Interviewer: How does a small protein grip a surface where greasy side chains lie among charges of both signs and exposed backbone? That is the problem at this site on a histidine phosphatase family protein from Thermoplasma.

The target sequence is: MRHAKTVMNIEGRWQGINDSDIPEESLRHFEERIRFLAGKNIKAIYSSCLVRSIKSATVAASILGIDHIETVRGFNERDLGLMEGKTNDEIREKFGITDIYIASRAIESIPMVEPWPKFVGRVMATLQAFSGRDGSLVITHGGVMRAIYNTLTGSNERRVIFDNGYILKLEFSGSWRISEIIGQ

The starting minibinder, 71 residues long, is: SKKIKKKIDKLIKKLLAALNKKKVKKILRKVKAGKVTLEDMNDYLKRRLKYVENVNKVAGPLTDADEDDDD

Predicted structure:
């Protein structure tokens, strides 16, 4: 599940491992999404180590009556290096890149951007450790959900989006599959 | 300029306090390899420090077991 919408999401600024505040209205919308999961037998909540994800997971734990959150570094968003804090227009102006997208290889020419294959590798290795953890809710990021989607489907369909509060439902039976994408 | 270099030096000292020498050296090698301006270096190190301080507060200090195979 993607974390609640932040100030940088509203401003159209890339975050990567950088953080910004979550407005009260964004938290209320996230809470409504979590209440949809009530009665789904959620046993444990996990989060990336990023503050926006931990804050969202804390709210989810309160609503679902779960008293334990574990942080998982492997579910951190793609490190976007010098892209962080910038709009698409600022990135085009500073770096001359027009294909600005979370799964793009073009943005790797921007200093300190984590290579996409490395990012996918850590996400999928982390996911593999969850094959025995039924009833897990993972609060994470759009890039992580993209990495999982692209890997499990063999597709990079950009029209499939992962907005704040979107859920990828995953099932493991010898391998991972996407059983449902829950949007708005 | 000398002002931006002093800001960078302060950020490096804070990073050393929040991490360890090996991790800070690795960060600095990556930044220097990127051929960035001093303003870009200052901006990136400030964001990296904020990230490290937040992670230390909620998850405890980074260990070798908590890192990718970059180390």
């Amino acid at each position: 599940m993607r974390h609640a919408k932040t100030v940088m999401n509203i401003e159209g600024r890339w975050q990567g491992i950088n953080d910004s505040d979550i407005p009260e209205e964004s938290l209320r919308h996230f809470e409504e999404r979590i209440r949809f999961l009530a009665g789904k037998n959620i046993k444990a909540i996990y989060s990336s180590c990023l503050v926006r994800s931990i804050k969202s997971a804390t709210v989810a734990a309160s609503i679902l009556g779960i008293d334990h959150i574990e942080t998982v570094r492997g579910f951190n968003e793609r490190d976007l290096g010098l892209m962080e804090g910038k709009t698409n227009d600022e990135i085009r102006e500073k770096f001359g890149i027009t294909d600005i997208y979370i799964a793009s290889r073009a943005i790797e020419s921007i200093p300190m951007v984590e290579p996409w294959p490395k990012f996918v590798g850590r996400v999928m290795a982390t996911l593999q450790a969850f094959s025995g953890r039924d009833g897990s809710l993972v609060i994470t990021h759009g890039g992580v959900m993209r990495a999982i989607y692209n890997t499990l489907t063999g597709s990079n369909e950009r029209r499939v989006i992962f907005d704040n509060g979107y859920i990828l439902k995953l099932e493991f039976s010898g391998s991972w599959r996407i059983s449902e994408i829950i949007g708005q | 300029s000398k002002k931006i270099k002093k800001k960078i030096d302060k950020l490096i000292k804070k990073l050393l306090a929040a991490l360890n020498k090996k991790k800070v050296k690795k960060i600095l090698r990556k930044v220097k390899a990127g051929k960035v301006t001093l303003e870009d270096m200052n901006d990136y190190l400030k964001r990296r420090l904020k990230y490290v301080e937040n992670v230390n507060k909620v998850a405890g200090p980074l260990t070798d077991a908590d890192e990718d195979d970059d180390d």

Designer: It has to cover the nonpolar patches while giving polar groups partners to replace the water they lose. The starting design lays its third helix across the site, flanked by its second helix and loops. All structures and binding outcomes here are computed, not measured. Each variant is made from, and compared with, the best design so far, called the template.

Interviewer: What does D9->K + K50->A + L62->I do?

Designer: It is predicted to bind about as tightly, so the template stays. Binder position 9, in the first helix, has no steady partner with either charge. Alanine at 50 removes a glancing contact with target D19, and loop residue I62 only grazes target R73, where leucine rests against it. Binder R47 also shifts its hydrogen bond from the backbone of target G81 to that of E84.

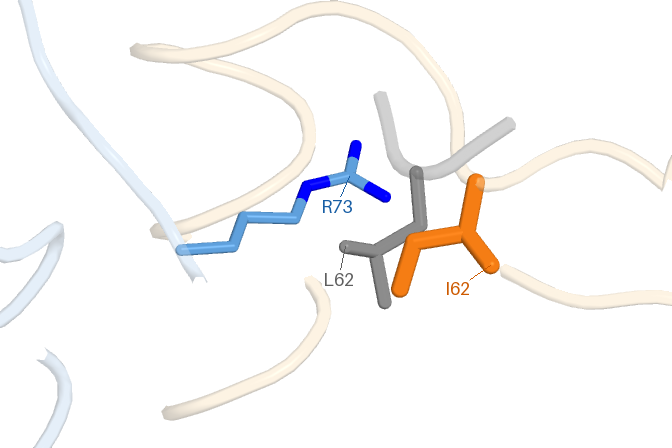
L62->I beside target R73, with the old side chain gray, the new one orange and the target blue. Each close-up shows one of several predicted models, with close polar atoms joined by dashes; only those that persist from model to model count as bonds in the text.

Interviewer: And D40->I + G60->Q + L62->E?

Designer: This variant is predicted to bind more weakly. Binder D40, in the third helix, lies against target L82 and forms a salt bridge with K94, which isoleucine cannot do. Binder G60 has no steady contact, while L62 meets target R73. The lost charge is a plausible cause, but the variant has no reliable pose to check.

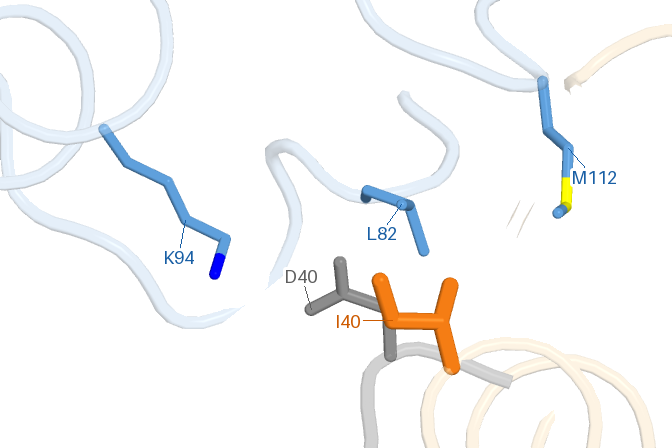
D40->I with target L82, K94 and M112.

Interviewer: What about D43->W + R47->L + V58->M?

Designer: It is predicted to bind much more weakly. In the template, R47 lies on target N18, hydrogen-bonds to the G81 backbone and pairs with E84. Leucine can make neither polar link. Along the same helix, D43 brushes target K86 and V58 covers target I54. With the new placement uncertain, any of the three mutations could contribute.

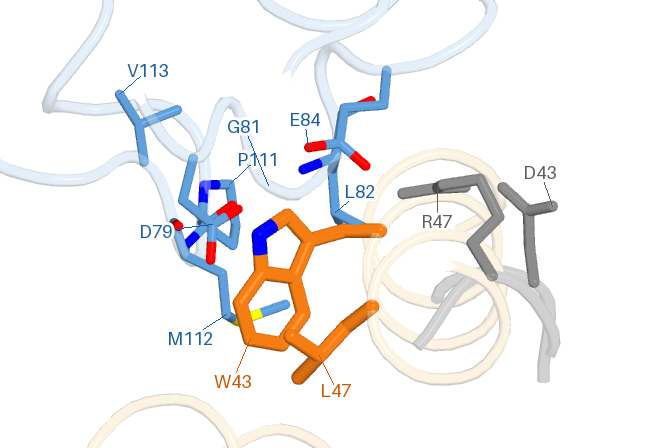
R47->L + D43->W laid onto the template's pose, near target G81, L82, E84 and M112.

Interviewer: How does Y44->R + Y51->W fare?

Designer: The prediction is that it binds much more weakly. Both tyrosines sit in the third helix: Y44 covers target G81, L82 and M112, while Y51 lies on target I17 and L50 and hydrogen-bonds to N76. Arginine would bring charge to a largely nonpolar patch, and tryptophan is bulkier and lacks the hydroxyl. These are inferences, since no dependable complex emerges.

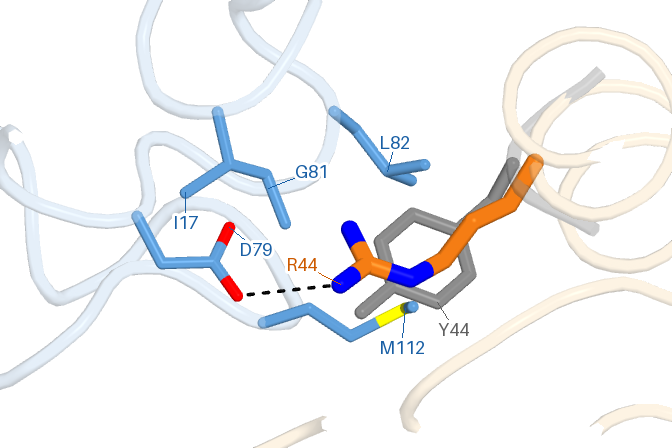
Y44->R among target I17, D79, G81, L82 and M112.

Interviewer: What comes of D40->V + D43->P + D68->E?

Designer: It is expected to bind more weakly, and its pose is unclear. Valine cannot keep the salt bridge to target K94, and proline, lacking a backbone amide hydrogen, may distort the third helix. Binder D68, in the tail, has no steady contact to lose.

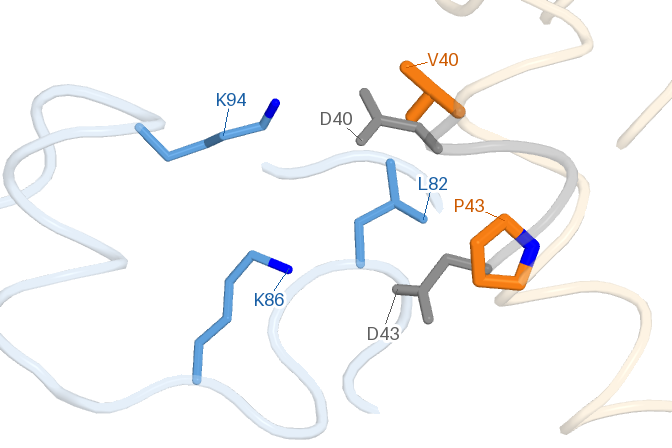
D40->V + D43->P with target L82, K86 and K94.

Interviewer: And Y44->I + L62->Q + D66->W?

Designer: Predicted binding is essentially unchanged, and the template stays. Binder I44 still covers target L82 and M112, though not G81. W66 lies against target R73 without aspartate's salt bridge, while Q62 trades packing on that arginine for a backbone hydrogen bond. Binder D43 gains a salt bridge to target K86, so gains may offset losses.

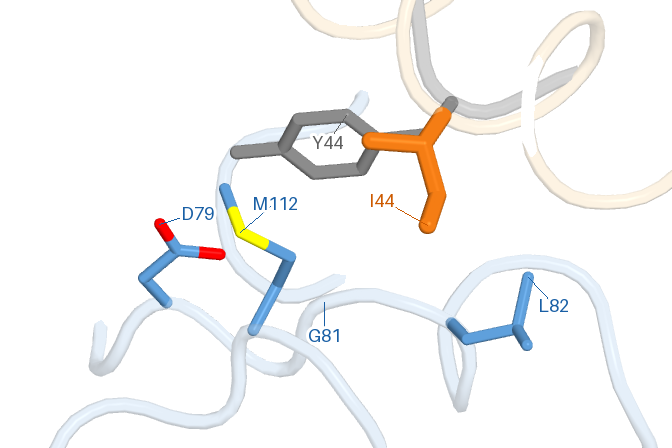
Y44->I with target D79, G81, L82 and M112.

Interviewer: What happens with Y44->S + Y51->I + L62->Y?

Designer: That combination is predicted to bind much more weakly. Serine offers little surface to target L82 and M112, isoleucine cannot hydrogen-bond to target N76, and tyrosine adds bulk near target R73. Losing both helix rings probably matters, although the new contacts cannot be assigned.

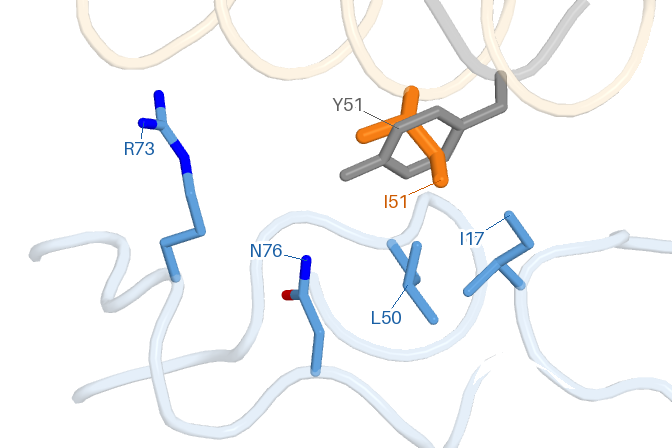
Y51->I with target I17, L50, R73 and N76.

Interviewer: How about D43->Y + R47->H + V55->L?

Designer: It is predicted to bind much more weakly, with no trustworthy pose. Histidine is shorter than arginine and mostly neutral, so it probably cannot link target G81 and E84. The other mutations enlarge helix residues that only skim the target, D43 at K86 and V55 at C49 and R73.

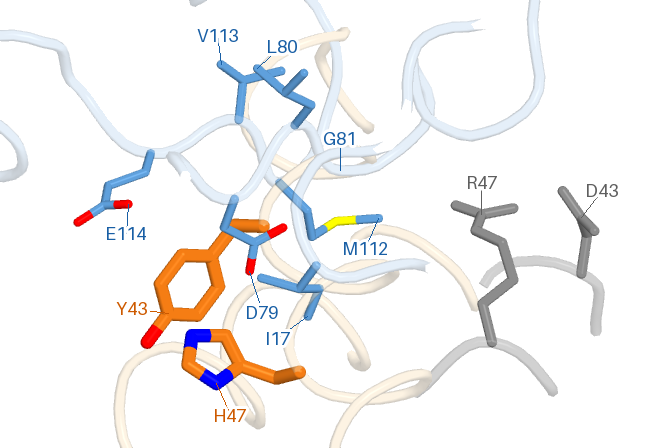
R47->H + D43->Y laid onto the template's pose, near target I17, D79, G81 and M112.

Interviewer: And V31->Y + R47->M + A59->Y?

Designer: This too is predicted to bind much more weakly. Methionine is long and flexible but has no charge for target E84. Binder V31 touches target M112 and A59 grazes target T71; where the tyrosines would sit is uncertain. Three different replacements of R47 now accompany large losses, which implicates the arginine without isolating it.

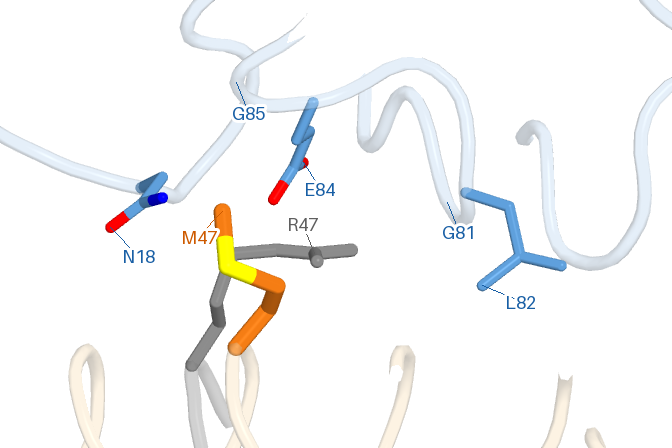
R47->M with target N18, G81, L82, E84 and G85.

Interviewer: What does D40->V + D43->E + D70->N give?

Designer: A design predicted to bind more weakly, with an unresolved placement. Binder position 43 keeps its charge and position 70 is far down the tail. The loss recurs without proline, suggesting that target K94 needs an acidic partner at binder position 40.

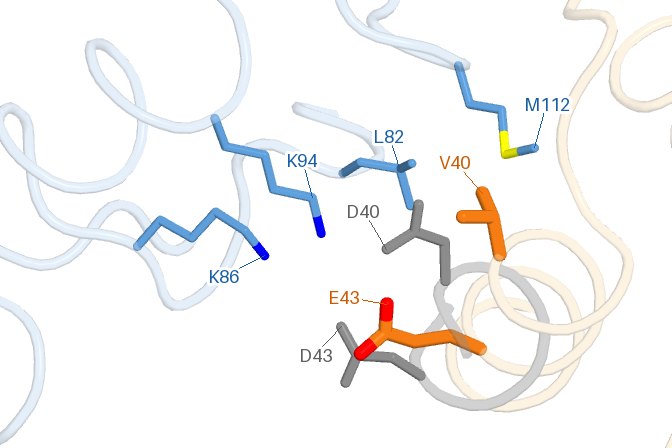
D40->V + D43->E with target L82, K86, K94 and M112.

Interviewer: What about D40->E + A59->S?

Designer: It is predicted to bind more tightly and becomes the template. Glutamate keeps the contact with target L82 and the bridge to K94, with an extra carbon of reach. In the loop, serine's hydroxyl hydrogen-bonds to target T71, which alanine only grazes. The second helix's contacts also change: K26 and I27 replace V31 on target M112, and K30 meets target P111. Either mutation, or both, could be responsible.

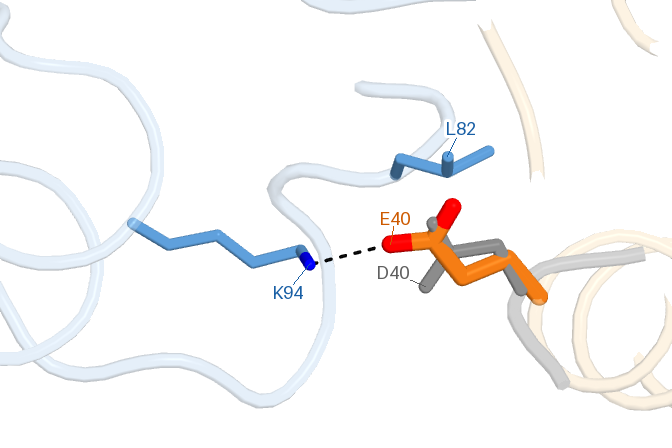
D40->E with target L82 and K94.

Interviewer: On that template, how does Y44->I + L62->Q + D70->Q do?

Designer: It is predicted to bind much more weakly. Binder I44 retains target L82 and M112, Q62 retains R73, and Q70 engages target K118 more closely, including a backbone hydrogen bond. However, the new contacts of binder K26, I27 and K30 vanish, and K30 sits near the like-charged target K118. That may explain the loss. Y44->I and L62->Q are tolerated in the earlier combination, so context appears to matter.

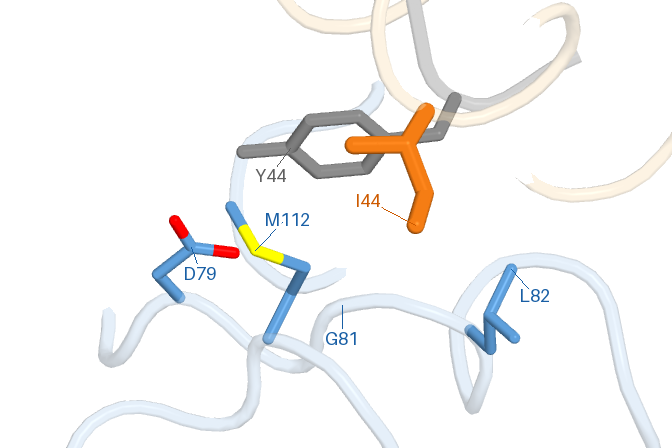
Y44->I beside target D79, G81, L82 and M112.

Interviewer: And K26->M + K30->R + S59->K?

Designer: The variant is expected to bind more weakly. Lysine's long carbon stem can serve as nonpolar surface, and both template lysines lie on target M112, with K30 also on P111. M26 makes no steady contact, and R30 only skims target D79 and M112. K59 loses the hydrogen bond to target T71, and nearby binder V58 and L62 lose contacts too.

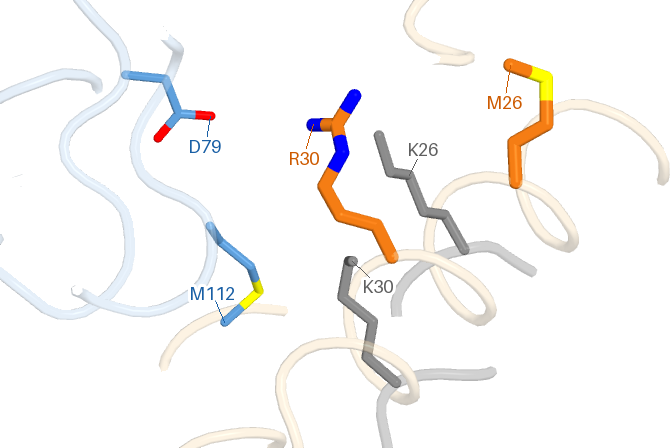
K30->R + K26->M near target D79 and M112, with the old binder laid onto the new pose.

Interviewer: What follows from I27->V + Y51->N?

Designer: It is predicted to bind much more weakly. Binder V27 still reaches target M112, but N51 hardly meets target I17 and L50 and loses the hydrogen bond to N76. Binder V58 also lets go of target C49 and T71. Asparagine seems too short to replace the ring, and new salt bridges elsewhere do not compensate.

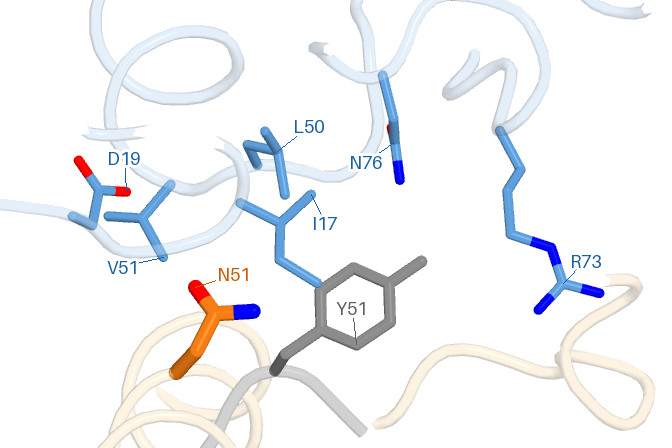
Y51->N with target I17, D19, L50 and N76.

Interviewer: How about I8->V + N54->Q + D66->S?

Designer: This one is predicted to bind more tightly, and all three mutations carry forward. Binder Q54, in the third helix, keeps asparagine's hydrogen bond to the target C49 backbone and also reaches V51. S66 gives up the salt bridge to target R73, and position 8 stays off the interface. Binder K23 and Y44 both gain polar links to target D79. Glutamine's length may help, but is not tested alone.

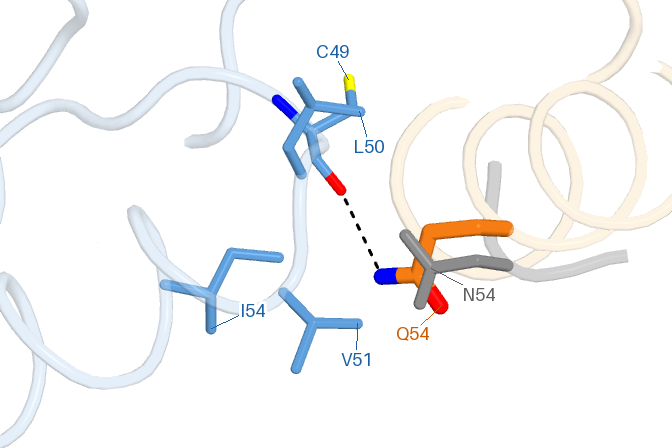
N54->Q with target C49, L50, V51 and I54.

Interviewer: And K5->E + L19->G + V31->Y?

Designer: It is predicted to bind more tightly and takes over as the template. These positions, in the first helix, a loop and the second helix, make no steady target contact before or after. Binder S59 gains a hydrogen bond to target R73, while binder K30 and Y44 lose some packing. The contacts do not explain the improvement.

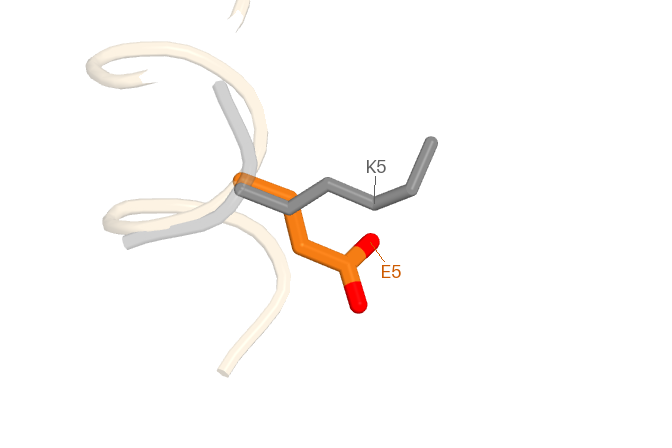
K5->E, with no target residue close enough to draw.

Interviewer: What does K26->V + Q54->I + T63->D do?

Designer: It is modelled as binding more weakly. Valine keeps the contact with target M112, and loop residue D63 just brushes target R73. Isoleucine at binder position 54 still covers target V51, but its side chain cannot hydrogen-bond to the C49 backbone, a likely cost.

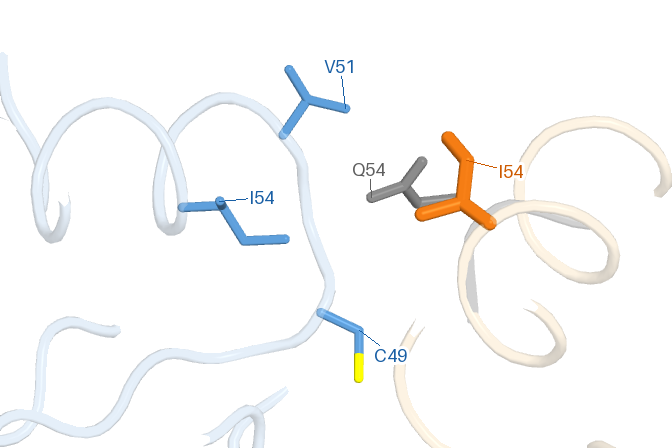
Binder Q54->I with target C49, V51 and I54.

Interviewer: And Q54->R + P61->E + L62->F?

Designer: It is predicted to bind more weakly, despite new contacts from two previously unengaged loop positions. F62 nestles among target E70, V72, A129, F130 and R133. E61 pairs with target R133, though close to the like-charged E70. Meanwhile R54 keeps target V51 but loses the C49 hydrogen bond, and binder Y44 and V58 lose theirs to target D79 and T71. The loop may gain its grip at the helix's expense.

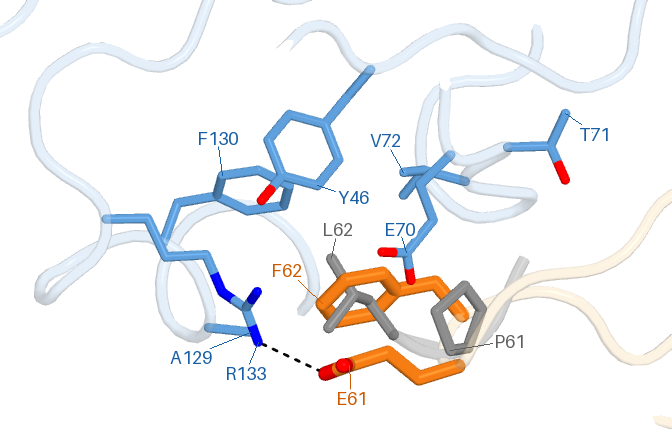
L62->F + P61->E with target E70, V72, A129, F130 and R133.

Interviewer: Which design comes out best overall?

Designer: The one carrying K5->E + I8->V + L19->G + V31->Y + D40->E + N54->Q + A59->S + D66->S. It is predicted to bind much more tightly than the start, with a confidently modelled interface.

Its sequence is: SKKIEKKVDKLIKKLLAAGNKKKVKKILRKYKAGKVTLEEMNDYLKRRLKYVEQVNKVSGPLTDASEDDDD

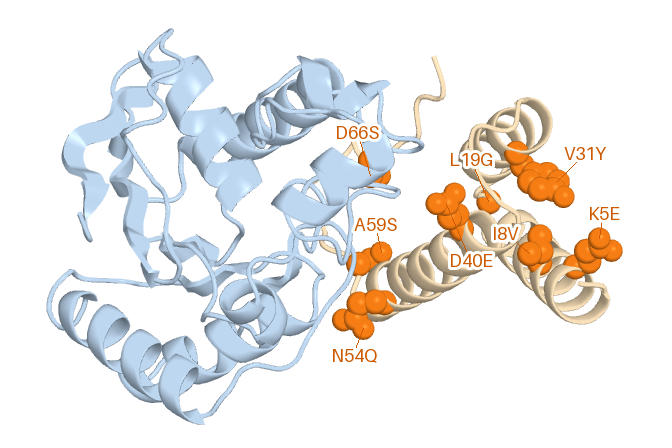
The final complex, target pale blue and binder pale orange, with side chains that differ from the start as orange spheres.

Interviewer: So what does this target want from a binder?

Designer: The predictions favor a helix whose side chains both pack and make polar bonds. That means an acid at binder position 40 for target L82 and K94, arginine at 47 for N18, G81 and E84, tyrosine at 51 for I17, L50 and N76, and glutamine at 54 for C49 and V51. Binder position 44 needs nonpolar bulk over target L82 and M112, with tyrosine more dependable than isoleucine.

Around that core, they favor binder K26 and I27 on target M112, binder K23 and R48 beside target D79, a compact V58 against target C49, I54 and T71, and a small hydroxyl at 59 near target T71 and R73. Since mutations come in groups, each preference is an inference. The predictions argue against removing the charge at binder position 40 or 47, replacing Y51, or adding loop contacts at the cost of the helix's hydrogen bonds.